# Mutating a minibinder against Mytilus perlucin-like protein

The target is a perlucin-like protein from Mytilus: MQTDSKWGIYEPEKACPNDWDLFQSYCYYFSVDESNWTDSKSSCQNQESMLAEVVSTEQLAFLTTKAGEYGSKFYFLGGSDIVTEGEWIWTTSRTNFTVTNWTPSAPSDDKGKENCLEMRKGAGYQWNDVHCDKNKTYICQRPLL

The starting minibinder is: VSSHHHHHHHRGHEGLTRRERRERYERIKLYIKRVIEMIKSGKISPAAQRQLIDYLRFLIDRLKELQ

This is the structural model for those sequences.
Amino acid sequence: MQTDSKWGIYEPEKACPNDWDLFQSYCYYFSVDESNWTDSKSSCQNQESMLAEVVSTEQLAFLTTKAGEYGSKFYFLGGSDIVTEGEWIWTTSRTNFTVTNWTPSAPSDDKGKENCLEMRKGAGYQWNDVHCDKNKTYICQRPLL
Amino acid sequence: VSSHHHHHHHRGHEGLTRRERRERYERIKLYIKRVIEMIKSGKISPAAQRQLIDYLRFLIDRLKELQ
């Protein structure tokens, strides 16, 4: 833990934690373990982070590139429409999507049962709606502190 | 059952020992302090400030759950 200067001036972290990737003052963790969406969200929270929420095209490009480098078939993100069917939100910030990367056929929401957001390797990491109980790897984010 | 965690549904801070809860509490307090200092610095964009305020809310809610 970095200590304060002699007058309490904040000194930021020198680097992201081990196994996290830095982009634009945020740290990202691409899991190797699989969990359902709720447990993935909790896993991020237990690291004082959140499932990744995409708010810019630059962030989207970074996540897509890194997903391809790590190569898991799927990654959960922090988006869901479980509260209001068809209304996708970032569940931690409670904001609507302003940047999207849906596959052409998504979101399909097969009978209102695919309420969680994933990136899919088979679609170039474009977005798909999937059943929240499926086990996938996931992406956490938190600021560099 | 000695088997593992196939049906684990972690909500908040379930399963922590008393020591682990205390350590998490202190870590979150430190992170809250750091985020407030970053916001107060005045050296971040309005968009970055919005994201940090959202993260601060998340941290405060997590801290309340520990009490």

All structures and binding outcomes here are computed, not measured.

## 1. V35I/M38L

In the binder's second helix, V35 grazes target L145, and M38 grazes target L144 and L145. The variant is predicted to bind far worse and is dropped. It cannot be placed reliably on the target, so no contacts explain the loss.

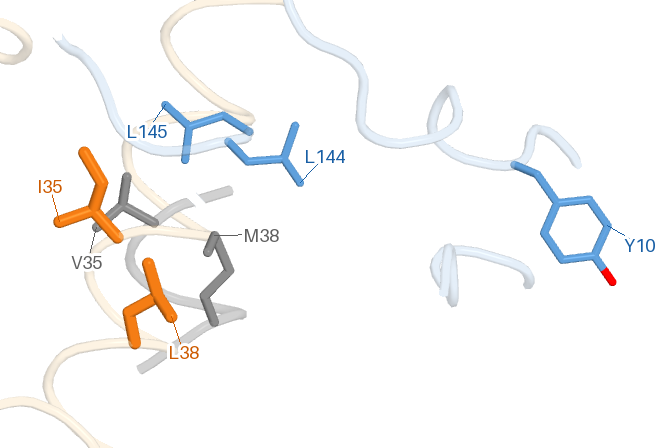
V35I/M38L near target Y10, L144 and L145, with old side chains gray, new ones orange and target residues blue. Here and below, any dashes link polar atoms that lie close in one sampled model; the text goes by what most predictions agree on, which may be fewer bonds.

## 2. H9F/R27K/R57H

Binder H9, in a loop, has no lasting partner, R27 forms a salt bridge with target E48, and R57 brushes target T92 and S93. This candidate is modelled as about equivalent to the reference, the best design so far, which stays. The binder repositions: F9 meets target D39, K27 touches E48 without the bridge, and H57 is free. Gains and losses may cancel.

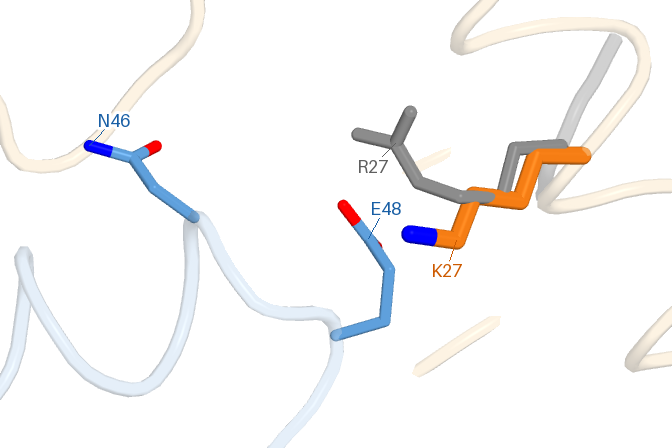
R27K beside target N46 and E48.

## 3. A47L/F58M

In the binder's third helix, A47 lacks a steady contact, while F58 lies against target Q45, E48, S49 and T92. The predicted verdict is stabilizing for binding, and this becomes the reference. In a shifted pose, L47 reaches target V55, M58 rests on S49, and binder H10 and R11 gain hydrogen bonds. Added hydrophobic contact and a flexible methionine may both help.

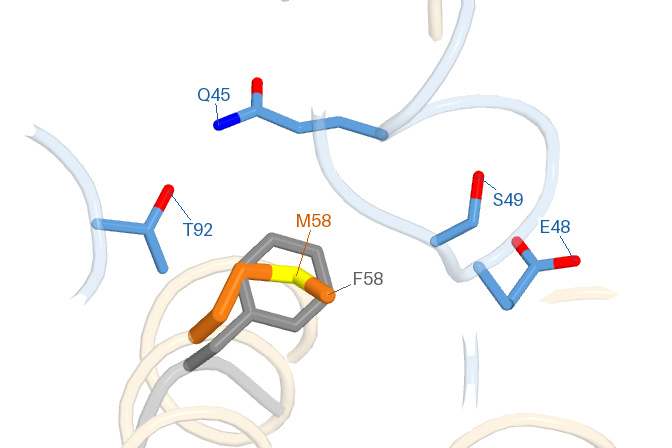
F58M among target Q45, E48, S49 and T92.

## 4. R27K/R34F/L47F

Binder R27 pairs with target E48, and L47 touches target V55. Binder R34 lies against target P12 and L145, hydrogen-bonding to the latter's backbone. Were the binder to take these mutations, a large loss of binding would be expected, so the reference stands. K27 keeps the bridge, but F34 touches only target I9 and F47 disengages, making the phenylalanines the likelier causes.

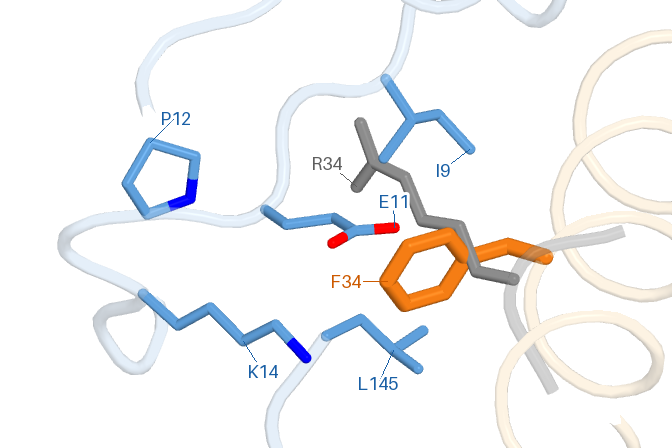
R34F near target I9, E11, P12, K14 and L145.

## 5. V35R/Q51N

Binder V35 lightly touches target L145, as Q51 does target Y26 and V55. The variant is dropped, with far weaker predicted binding. No dependable complex emerges. Both failed candidates at position 35 enlarge its side chain, which hints at limited room, though neither isolates it.

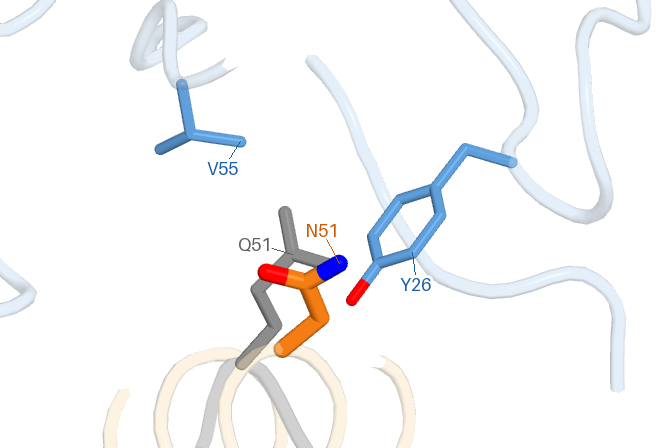
Q51N near target Y26 and V55, with the variant laid onto the earlier pose.

## 6. R24H/Y55F

Binder R24 bridges to target E48 and hydrogen-bonds to the target N46 backbone. Binder Y55 hydrogen-bonds to the E48 backbone and nestles against target R142, P143 and L145. The candidate is modelled as a severely compromised binder and is discarded. F55 keeps those neighbours but has no hydroxyl to donate, and H24 makes only a hydrogen bond to E48. Either polar loss could be responsible.

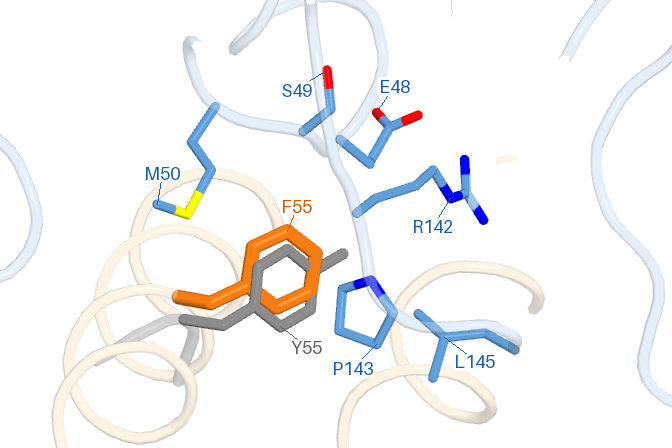
Y55F among target E48, S49, R142, P143 and L145.

## 7. R24G/I28V/L47F

Binder R24 engages target N46 and E48, I28 skims E48, and L47 meets target V55. The mutations are predicted to destabilize binding and are not kept. V28 touches E48 and F47 spreads over target V55, S93 and T95, but G24 contacts nothing. Glycine removes the charge pair and may also loosen the helix.

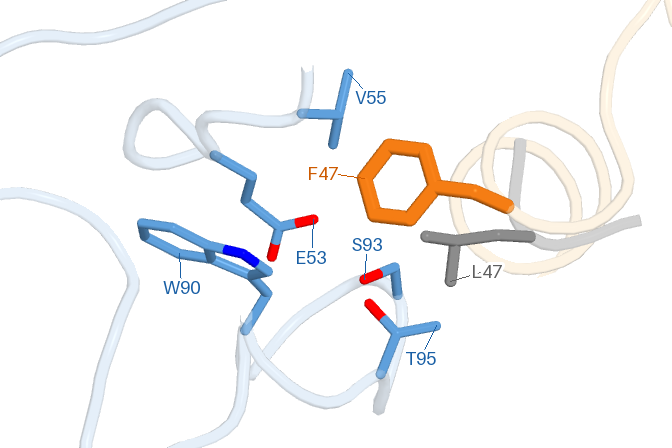
L47F near target V55, S93 and T95, with the old binder laid onto the new pose.

## 8. M58H/R62D

Binder M58 rests on target S49, while R62 touches target Q45 and hydrogen-bonds to target N46. These mutations would bring a large predicted loss of binding and are set aside. H58 only grazes Q45, and D62 loses contact. Aspartate is short, and its negative charge probably suits the surroundings of target E48 poorly.

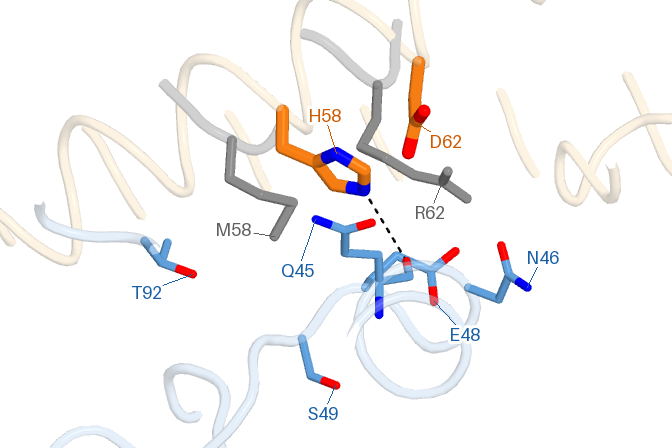
M58H/R62D near target Q45, N46, E48 and S49.

## 9. R50K/D54A

In the third helix, binder R50 has no regular partner and D54 touches target S93. The variant is predicted to bind better and becomes the reference. K50 meets target T95, A54 meets target T92, and binder R34 gains a salt bridge to target E11, though R24 loses its bridge. Alanine may fit this uncharged loop without the cost of stripping water from a carboxylate, but its effect is not isolated.

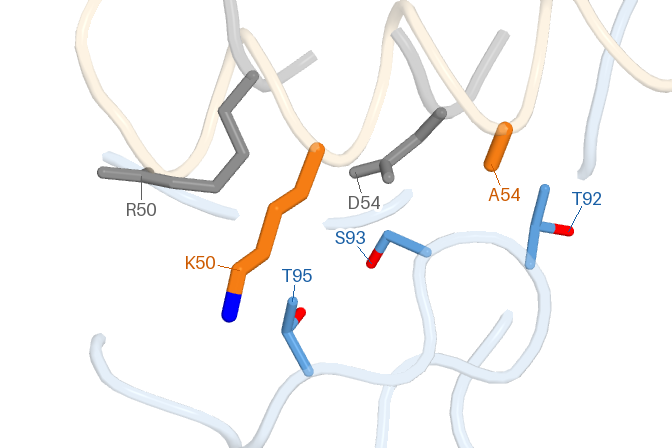
R50K/D54A beside target T92, S93 and T95.

## 10. Q51K/R62Y

Binder Q51 hydrogen-bonds to the target E53 backbone. Binder R62 hydrogen-bonds to target Q45 and N46 and pairs with target E48. The candidate is modelled as roughly equal to the reference, which is retained. The binder resettles with K51 against target Y26 and V55, and Y62 against Q45. New hydrogen bonds from binder R24 and Y31 may compensate for those lost.

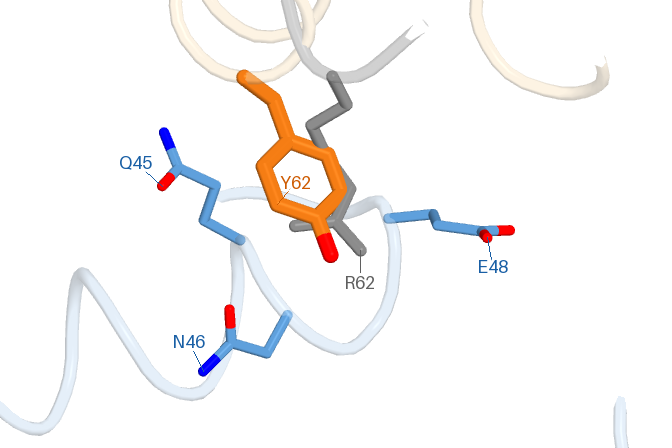
R62Y near target Q45, N46 and E48.

## 11. H9R/R34Q

Binder H9 touches target D33. Binder R34 bridges to target E11 and hydrogen-bonds to the backbones of target P12 and L145. The computed verdict is destabilizing, so the reference holds. R9 brushes target N46 and Q47, while Q34 merely touches L145. As with phenylalanine earlier, losing arginine's charge and multiple hydrogen-bond donors is a plausible cause.

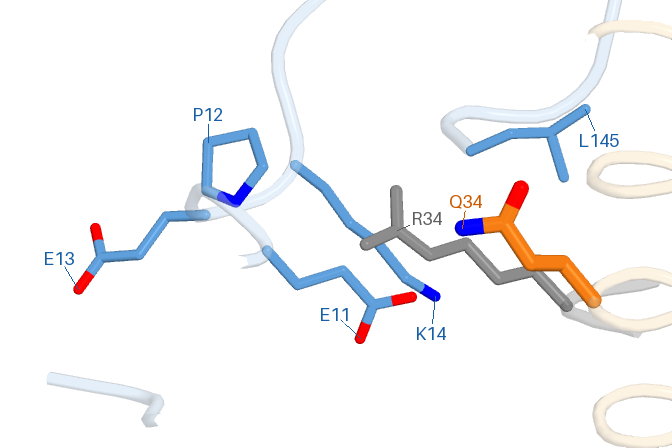
R34Q near target E11, P12, K14 and L145.

## 12. Y31T/M58F

Binder Y31 lies against target E48, R142 and L145 and hydrogen-bonds to R142, while M58 touches E48 and target S49. Adopting both mutations would sharply weaken predicted binding, and neither is kept. In an altered pose, T31 scarcely reaches L145, and F58 contacts E48, S49 and target Q45. Losing the tyrosine ring probably matters, although restoring the starting phenylalanine may contribute.

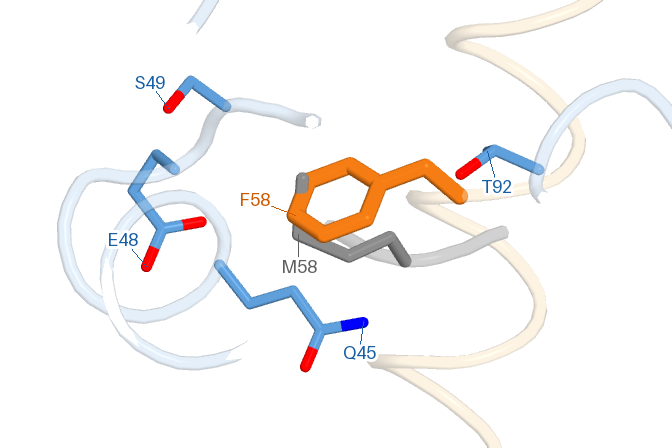
M58F among target Q45, E48, S49 and T92.

## 13. H13F/V35T/A48V

Binder H13 and A48 make no steady contacts, and V35 rests on target L145. With better predicted binding, the variant is carried forward as the reference. F13 stays free and T35, similar in size to valine, grazes L145. V48 reaches target Y26, binder Q51 hydrogen-bonds to that tyrosine, and binder R24 regains its bridge. The closer fit around Y26 may explain the gain.

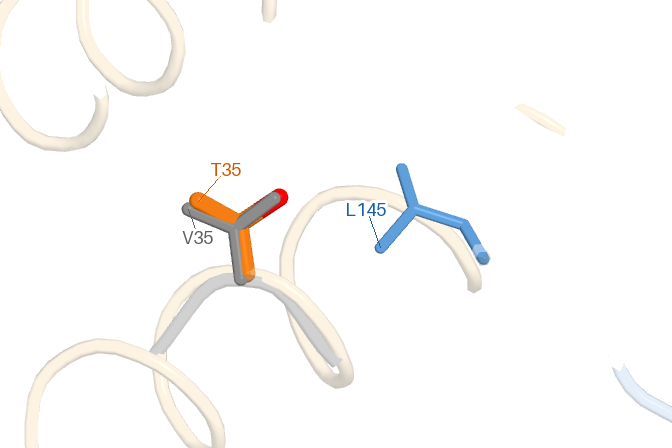
V35T beside target L145.

## 14. R11Y/K29S

Binder R11, in the loop, brushes target N46, while K29 in the second helix has no partner. The candidate is modelled as a comparable binder, leaving the reference unchanged. Neither new side chain holds a contact, suggesting that these positions contribute little.

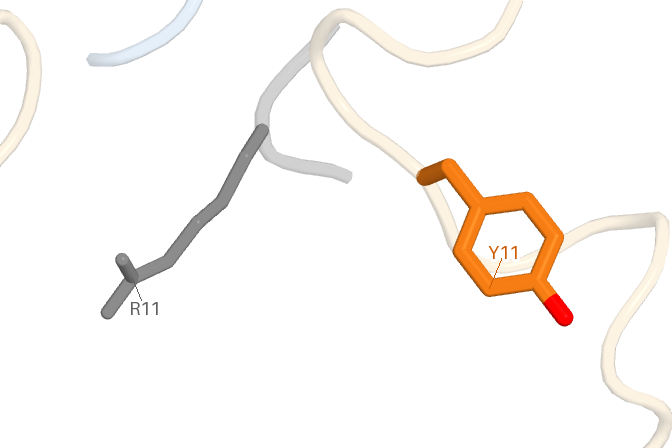
R11Y, with the old binder laid onto the new pose and no target residue close enough to draw.

## 15. H10L/L30V

Binder H10 hydrogen-bonds to target D39 and touches target S42, and L30 meets target P12. The mutations are predicted to be about neutral for binding and are not adopted. Both positions lose their contacts, which therefore appear dispensable.

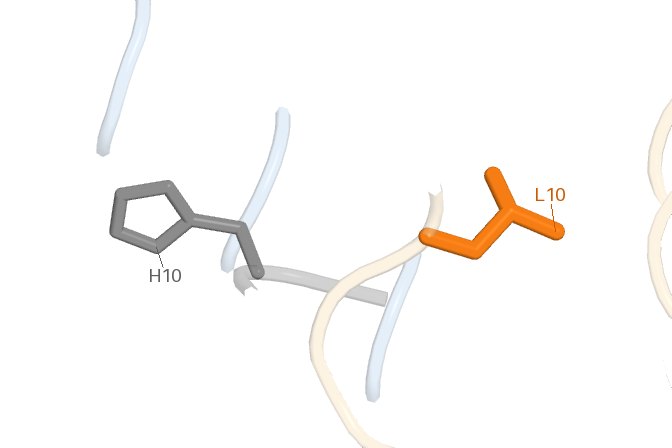
H10L, with the old binder laid onto the new pose and no target residue within drawing range.

## 16. L52F/L59K

In the third helix, binder L52 rests against target P143, and L59 against target E48. Were both replaced, a large loss of binding would be expected, so the reference remains. F52 adds target S25 and Y26, and K59 bridges to E48, but binder R27 loses its own bridge, I28 leaves E48 and M38 leaves P143. The new side chains may displace established contacts.

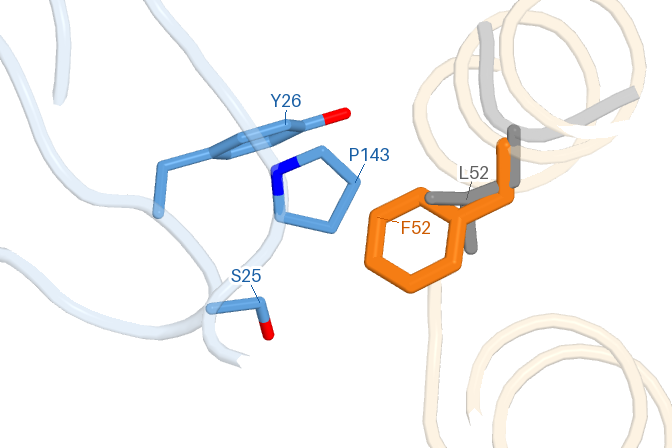
L52F near target S25, Y26 and P143.

## What the predictions favor

The best design is candidate 13, which carries H13F/V35T/A47L/A48V/R50K/D54A/F58M. Its interface is confidently modelled, and it is predicted to bind far better than the start.

Its sequence is: VSSHHHHHHHRGFEGLTRRERRERYERIKLYIKRTIEMIKSGKISPLVQKQLIAYLRMLIDRLKELQ

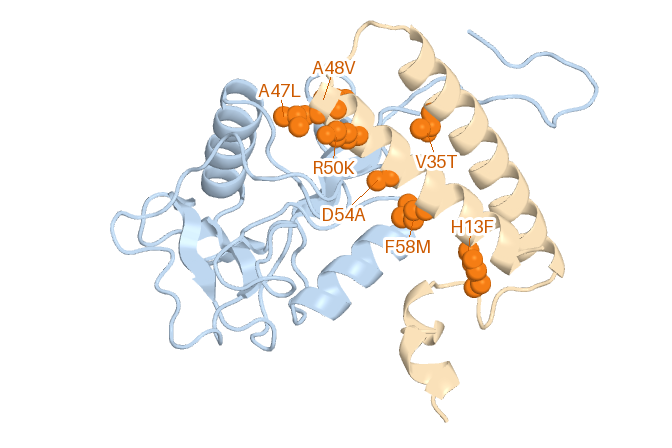
The final complex, with the target pale blue, the binder pale orange and side chains that differ from the start as orange spheres.

Because mutations came in groups, individual preferences are inferences. The predictions favor binder tyrosines at 31 and 55, which cover target E48, R142 and L145 while making hydrogen bonds. They favor arginine at binder 34, reaching target E11 and nearby backbone, and at 24, beside target E48. Binder R27 and R62 also pair with E48 but appear more replaceable.

Along the binder's third helix, the preference is for nonaromatic hydrophobic side chains: L47 against target V55, V48 against target Y26, L52 against target P143, A54 against target T92, and M58 and L59 around target E48. Changes to avoid include larger residues at binder 35, aromatic rings at 47, 52 or 58, an acid at 62 and lysine at 59. Binder positions 10, 11, 29 and 30 appear tolerant.